Interviewer: What is the target, and where does the binder sit?

Designer: It is the N-acetyltransferase domain of human histone acetyltransferase KAT2A. A 64-residue minibinder lays two helices across a site of helices and loops, where hydrophobic patches lie among charged side chains.

Interviewer: The target sequence is: VIGNSLTPKANRRVLLWLVGLQNVFSHQLPRMPKEYIARLVFDPKHKTLALIKDGRVIGGICFRMFPTQGFTEIVFCAVTSNEQVKGYGTHLMNHLKEYHIKHNILYFLTYADEYAIGYFKKQGFSKDIKVPKSRYLGYIKDYEGATLMECELN

The starting binder is: GAEELWAMFSKAFADFQYHQKIVRNAKRPSKEQLKKEAEALDRLEDVYNKILEYDAEVERRRNQ

Folding the sequences together gives this model.
Amino acid sequence: VIGNSLTPKANRRVLLWLVGLQNVFSHQLPRMPKEYIARLVFDPKHKTLALIKDGRVIGGICFRMFPTQGFTEIVFCAVTSNEQVKGYGTHLMNHLKEYHIKHNILYFLTYADEYAIGYFKKQGFSKDIKVPKSRYLGYIKDYEGATLMECELN
Amino acid sequence: GAEELWAMFSKAFADFQYHQKIVRNAKRPSKEQLKKEAEALDRLEDVYNKILEYDAEVERRRNQ
């Protein structure tokens, strides 16, 4: 997991991986402004799990942990087009789930656009939200036309 | 403030991507092309470090 910690100094290798990841997200989310994607990817409060193949970022998940609230927001999830049929999306999600179980966060929340709902359902997400609205309201970003989905881990 | 830093970041990020593409698309990048890419990366890193420092300072003040 690659993270932008609250430390005052960046690791240059991590910076270059985040640049590559922003490029992947921008290609897979062409209707979203590149500057907005970059703002979220490089946000010190966000973490990313990056999939690196042959020295290049080919996919990843950008997320923000809310341990006090008991959930993690899935912000972006993508794999490059030429790598999508190889199961990397599921491998990324499974690894992220393992990471979060280790950190005692057992709920994922995401706003899925219509094209992502199927992927998230395959990953164990549903539209049945067990995390109370009072706990996530004001913490996660609502997108026009997107559907809130939840995954309970374990 | 924070928005000024993020505006600087956006510009530095676009500059770096521009030069990175030039270097990556060249069969034998010139010394000047490599220098311009390296300078753009230095500027991007400098701005990002300022963003990280700003965010860390804000968090310190909230925890006092």

How are changes to the binder judged?

Designer: All structures and binding changes are computed predictions, not laboratory measurements. Each mutant is built on the current lead, initially the starting binder, and compared with it.

Interviewer: What comes of phenylalanine in place of Trp6, serine in place of Asn25 and alanine in place of Glu53?

Designer: Predicted binding is reduced. Trp6 rests against target Arg39, Phe42 and Asp43, whereas Phe6 here only grazes Arg39. Position 53 loosens from target Pro8, and position 25 has no lasting contact either way. No single substitution can be blamed.

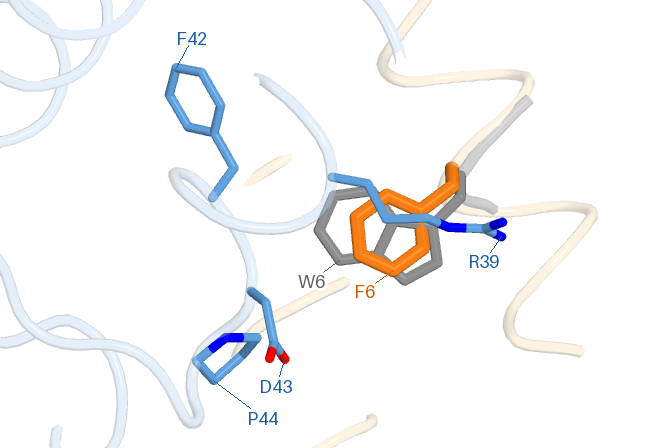
Phenylalanine (orange) in place of Trp6 (gray), with target Arg39, Phe42 and Asp43 in blue. Throughout, dashed lines are the polar contacts of just the one model drawn; some don't hold up in repeat predictions, and the text doesn't count them.

Interviewer: And phenylalanine in place of Trp6 with glutamate in place of Asp55?

Designer: The modelled interaction gets much weaker. Position 6 loses target Phe42 and Asp43. Glu55 approaches that negatively charged Asp43, and the salt bridges to target Lys45 disappear, so electrostatics may contribute.

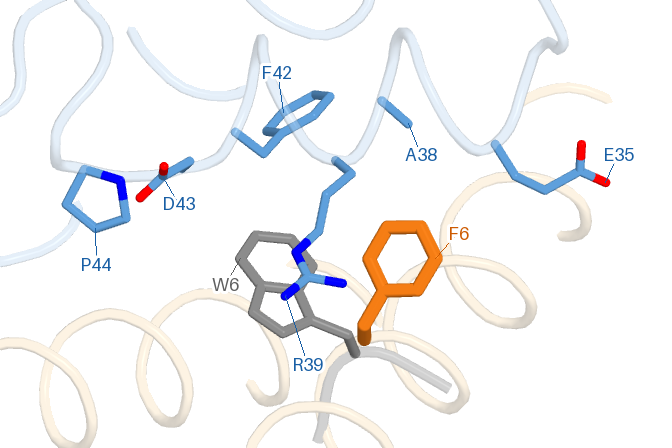
Phenylalanine in place of Trp6, with target Glu35, Arg39 and Phe42.

Interviewer: Tyrosine in place of both Phe13 and Gln20, and glutamate in place of Arg24?

Designer: Predicted binding is essentially unchanged. Tyr13 hydrogen-bonds to target Gln22, Tyr20 stays peripheral, and Glu24 turns a like-charge pairing with target Arg56 into a salt bridge. Binder Phe16 loses target Leu16, perhaps offsetting those gains.

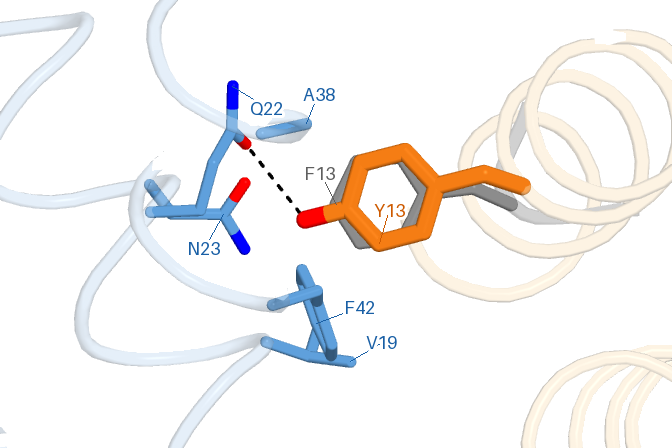
Tyrosine in place of Phe13, with target Val19, Gln22 and Phe42.

Interviewer: Histidine in place of Asp55?

Designer: The calculation has no real preference. Histidine lies against target Leu6, Pro44 and Lys45, which may compensate for the lost salt bridges to that lysine.

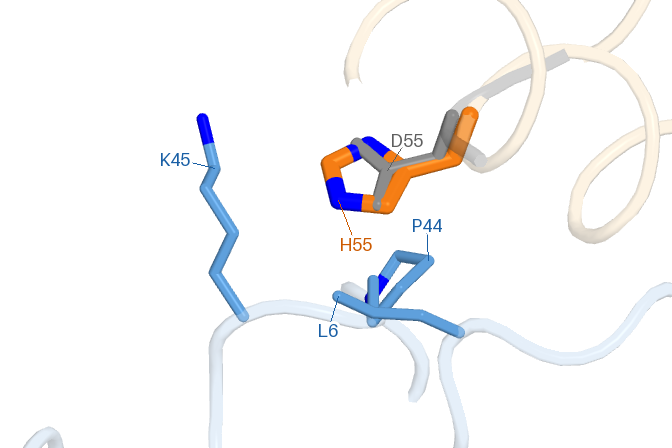
Histidine in place of Asp55, with target Leu6, Pro44 and Lys45.

Interviewer: What about tyrosine in place of Ser10?

Designer: That is expected to enhance affinity, and the mutant becomes the current lead. Serine hardly reaches target Glu35, while tyrosine settles against Glu35 and Arg39. Its ring probably covers the nonpolar stems of these charged side chains.

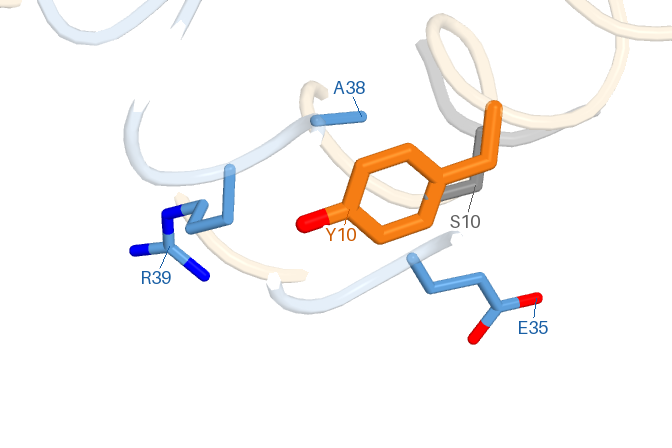
Tyrosine in place of Ser10, with target Glu35, Ala38 and Arg39.

Interviewer: Lysine in place of Arg24 and glutamate in place of Asp55?

Designer: The pair is disfavored by the calculation. Lys24 leaves a positive charge beside target Arg56. Glu55 keeps the salt bridge to target Lys45, but binder Glu59 loses its own, a possible cost.

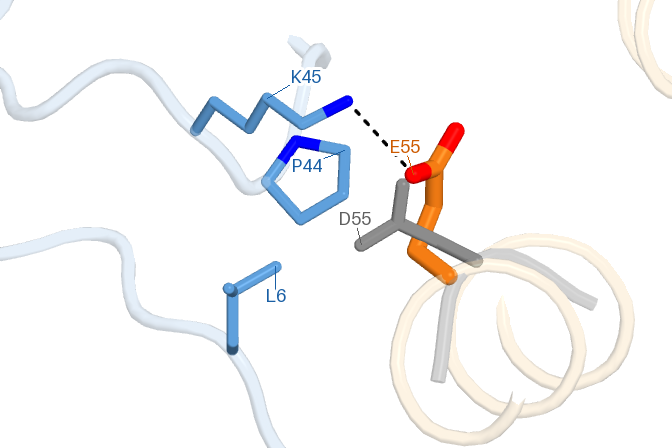
Glutamate in place of Asp55, with target Pro44 and Lys45.

Interviewer: Leucine in place of Phe9, glutamine in place of Lys50 and histidine in place of Asp55?

Designer: Predicted binding is slightly improved, and all three carry forward. Leu9 still meets target Phe42, His55 lies along target Pro44 and Lys45, and position 50 stays off the interface. Binder Tyr48 gains target Leu18 but loses a hydrogen bond. The source of the benefit is unclear.

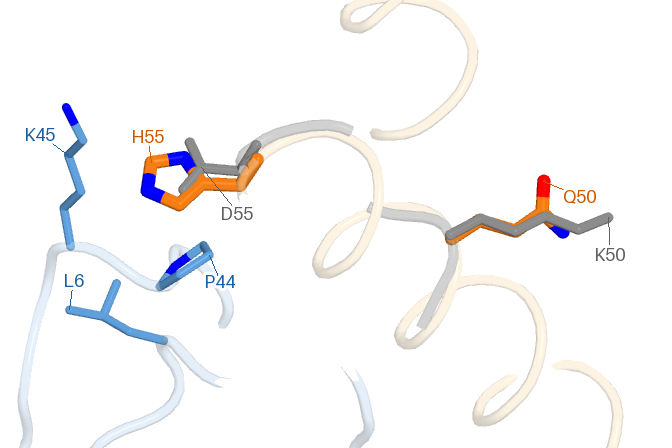
Histidine in place of Asp55 and glutamine in place of Lys50, with target Pro44 and Lys45.

Interviewer: Valine in place of Trp6 and methionine in place of Asn49?

Designer: The modelled interaction gets weaker. Met49 picks up target Asn11, but position 6 gives up target Phe42 and Asp43. Valine may be too short to span that patch.

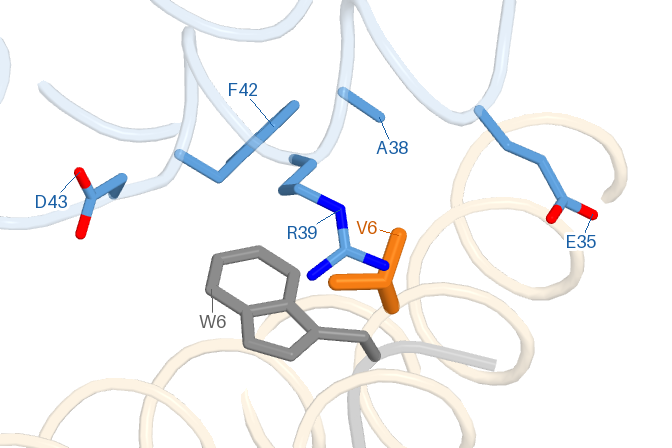
Valine in place of Trp6, with target Arg39, Phe42 and Asp43.

Interviewer: Asparagine in place of Gln17, isoleucine in place of Leu52 and tryptophan in place of Glu53?

Designer: Expected affinity stays about level. Asn17 preserves the hydrogen bond to target Asn23, and Ile52 retains target Pro44. Trp53 adds packing and a backbone hydrogen bond at target Pro8, without evident net benefit.

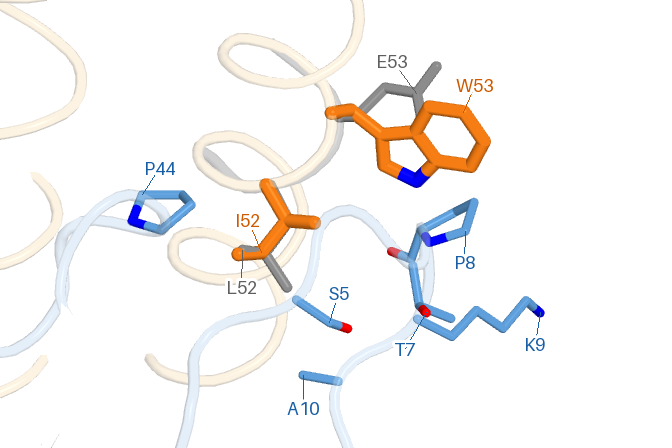
Isoleucine in place of Leu52 and tryptophan in place of Glu53, with target Pro8 and Pro44.

Interviewer: Glutamine in place of both Phe13 and Leu52, with tyrosine in place of Glu53?

Designer: Predicted binding is about the same. Position 13 trades target Val19 for Phe42, Gln52 only skims the loops where leucine nestles, and Tyr53 finds no steady partner. The contacts do not explain this tolerance.

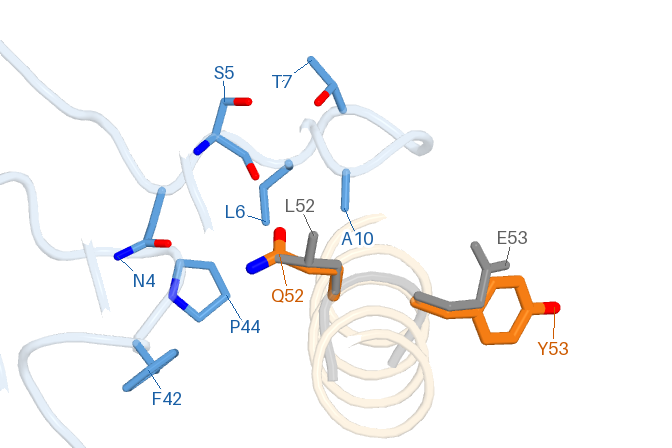
Glutamine in place of Leu52 and tyrosine in place of Glu53, with target Ala10 and Pro44.

Interviewer: How about phenylalanine in place of Tyr10 and alanine in place of Val47?

Designer: This mutant is expected to reduce affinity, though the contacts do not show why. In the current lead Tyr10 touches target Lys34, Glu35 and Ala38, and Phe10 does likewise. Position 47 stays clear of the target. Either the hydroxyl or valine's support of the binder's fold could matter.

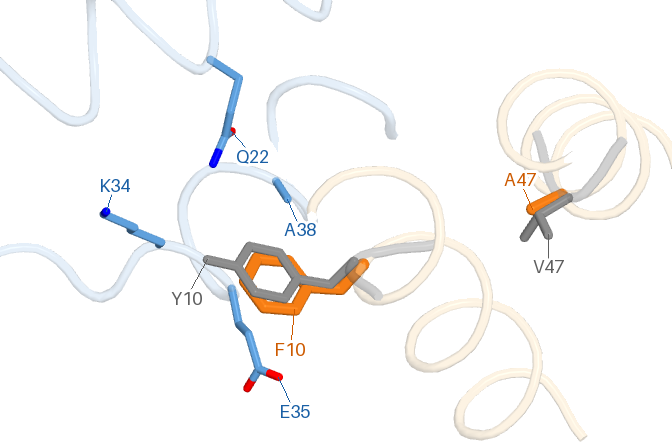
Phenylalanine in place of Tyr10 and alanine in place of Val47, with target Lys34, Glu35 and Ala38.

Interviewer: Asparagine in place of Tyr10, glutamate in place of Asn49 and tyrosine in place of Leu52?

Designer: Predicted binding is sharply reduced, and the binder cannot be placed reliably. Removing the ring from target Lys34, Glu35 and Ala38 may contribute, as may added bulk near target Ala10 and Pro44.

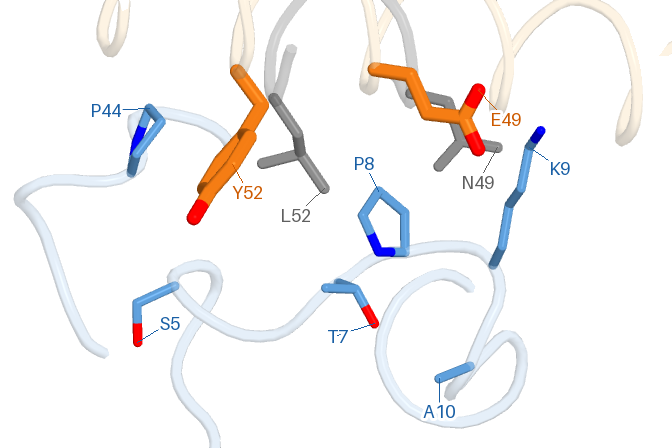
Tyrosine in place of Leu52 and glutamate in place of Asn49, with target Ala10 and Pro44.

Interviewer: Aspartate in place of Trp6 and histidine in place of Tyr10?

Designer: They are strongly disfavored by the calculation, leaving no trustworthy arrangement. The current lead's rings cover the target from Lys34 to Asp43, and smaller, more polar side chains presumably cannot replace that packing.

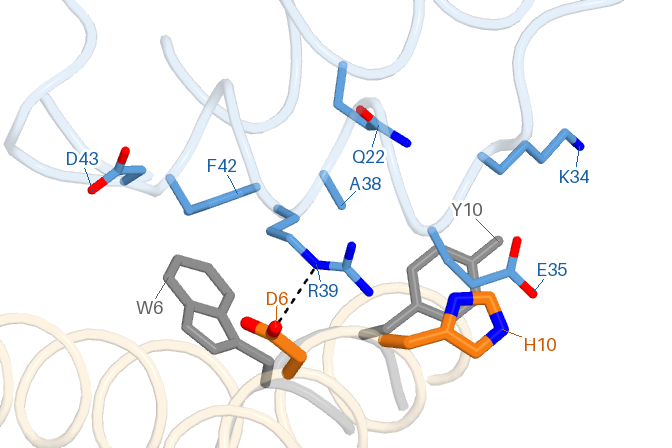
Aspartate in place of Trp6 and histidine in place of Tyr10, with target Glu35, Arg39 and Phe42.

Interviewer: Isoleucine in place of Phe16, glutamine in place of Asp42 and valine in place of Leu52?

Designer: The modelled interaction weakens, and the binder docks differently. Position 16 moves from target Leu16 and Val19 to Phe42, Gln42 lacks the salt bridge to target Arg12, and Val52 disengages. The old contacts may together set the orientation.

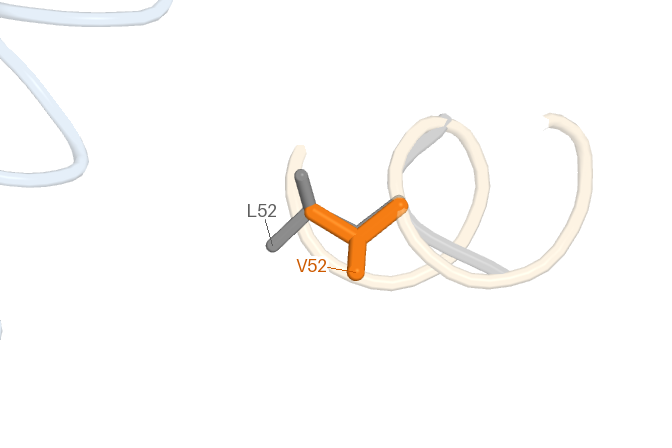
Valine in place of Leu52, with the old binder overlaid on the new pose and no target residue near enough to draw.

Interviewer: Threonine in place of Leu41, leucine in place of Asp42 and phenylalanine in place of Tyr48?

Designer: Expected affinity falls steeply, and the new contacts are too uncertain to read. The substitutions remove an acid paired with target Arg12, a leucine against target Arg12 and Leu16, and a hydroxyl. Any of these could matter.

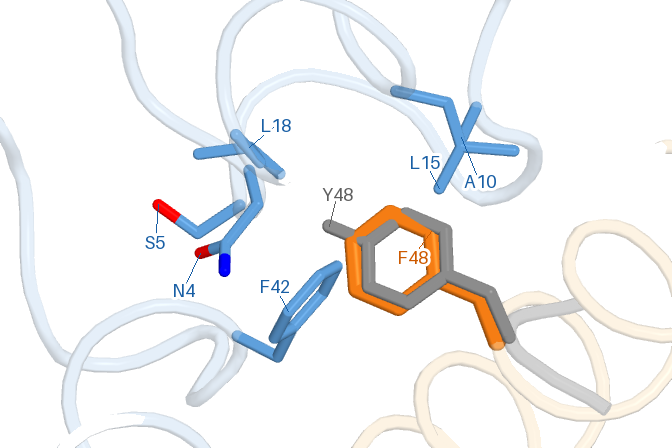
Phenylalanine in place of Tyr48, with target Leu15, Leu18 and Phe42.

Interviewer: Glutamine in place of Leu52 and aspartate in place of His55?

Designer: Predicted binding hardly moves. Both positions keep target Pro44. Gln52 exchanges packing at target Ala10 for a hydrogen bond to Asn4, and Asp55 restores the salt bridge to target Lys45, apparently an even trade.

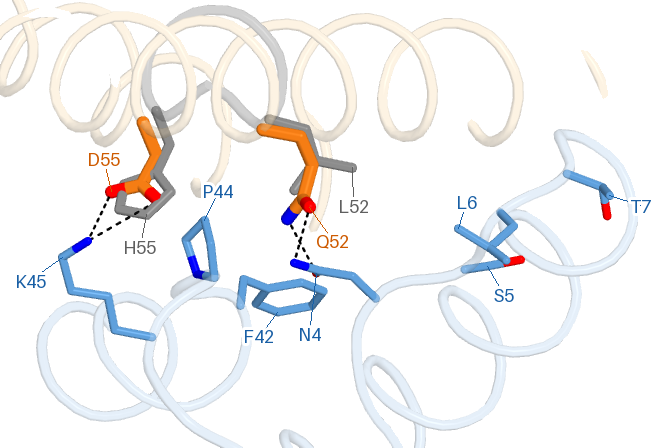
Glutamine in place of Leu52 and aspartate in place of His55, with target Asn4, Pro44 and Lys45.

Interviewer: Valine in place of Leu44 and tryptophan in place of Glu45?

Designer: These are expected to reduce affinity greatly, and no dependable complex emerges. Both original residues touch target Leu15, and Glu45 pairs with target Arg12. Lost charge pairing and disturbed packing are plausible causes.

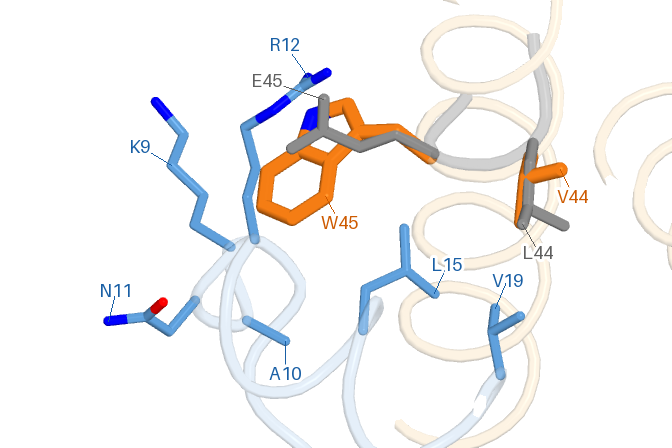
Tryptophan in place of Glu45 and valine in place of Leu44, with target Arg12 and Leu15.

Interviewer: Phenylalanine in place of Trp6 and leucine in place of Phe13?

Designer: The modelled interaction gets stronger, making this the current lead. Unlike in the earlier mutants, Phe6 keeps target Arg39, Phe42 and Asp43. Leu13 retains target Val19 and Gln22 and adds Phe42, while binder Gln17 shifts its hydrogen bond from target Asn23 to Gln22. Neither substitution earns sole credit, and the fit of Phe6 seems to depend on its neighbors.

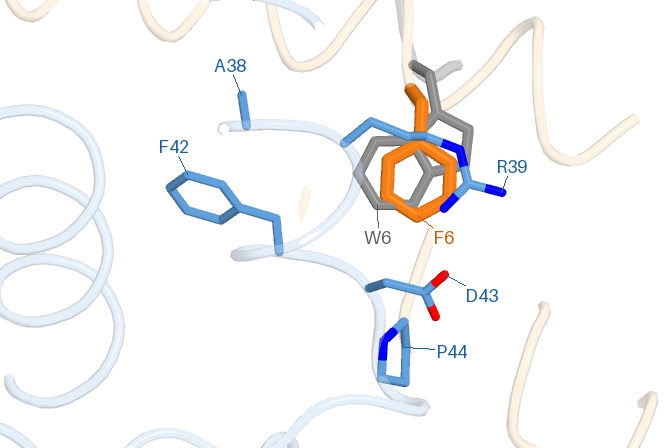
Phenylalanine in place of Trp6, with target Arg39, Phe42 and Asp43.

Interviewer: Which design is best overall?

Designer: That mutant, with predicted binding far better than at the start. It carries Phe6, Leu9, Tyr10, Leu13, Gln50 and His55, and its interface is confidently modelled.

Its sequence is: GAEELFAMLYKALADFQYHQKIVRNAKRPSKEQLKKEAEALDRLEDVYNQILEYHAEVERRRNQ

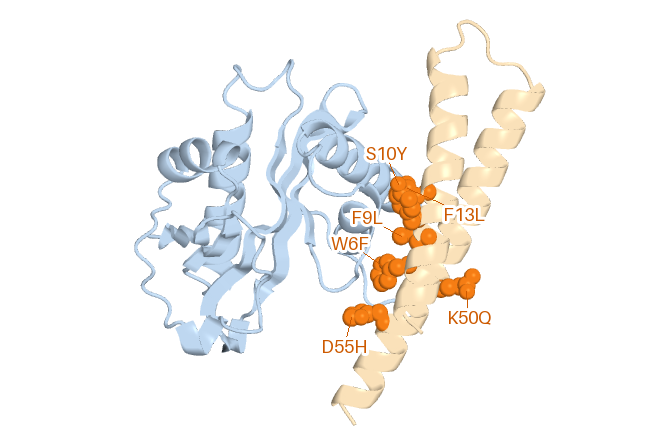
The final complex, with the target pale blue, the binder pale orange and side chains that differ from the start as orange spheres.

Interviewer: What does this target want from a binder?

Designer: On the first helix, the predictions favor an aromatic ring at position 6 against target Arg39 and Phe42, and tyrosine at 10 beside target Glu35, the only gain traced to a single substitution. Leucines at 9 and 13 suit target Phe42, while Phe16 covers target Leu16 and Val19.

On the second, they favor keeping acids at 42 and 45 for target Arg12, with Leu41, Leu44 and Tyr48 over the hydrophobic patch around target Leu15. Near target Pro44 there is more freedom: position 52 accepts leucine, isoleucine or glutamine, and 55 takes histidine or aspartate.

They disfavor mutants with small residues at 6, replacements for Tyr10, glutamate at 55 or loss of either acid facing target Arg12, though each warning comes from combined substitutions. An extra hydrogen bond or salt bridge does not guarantee better predicted binding.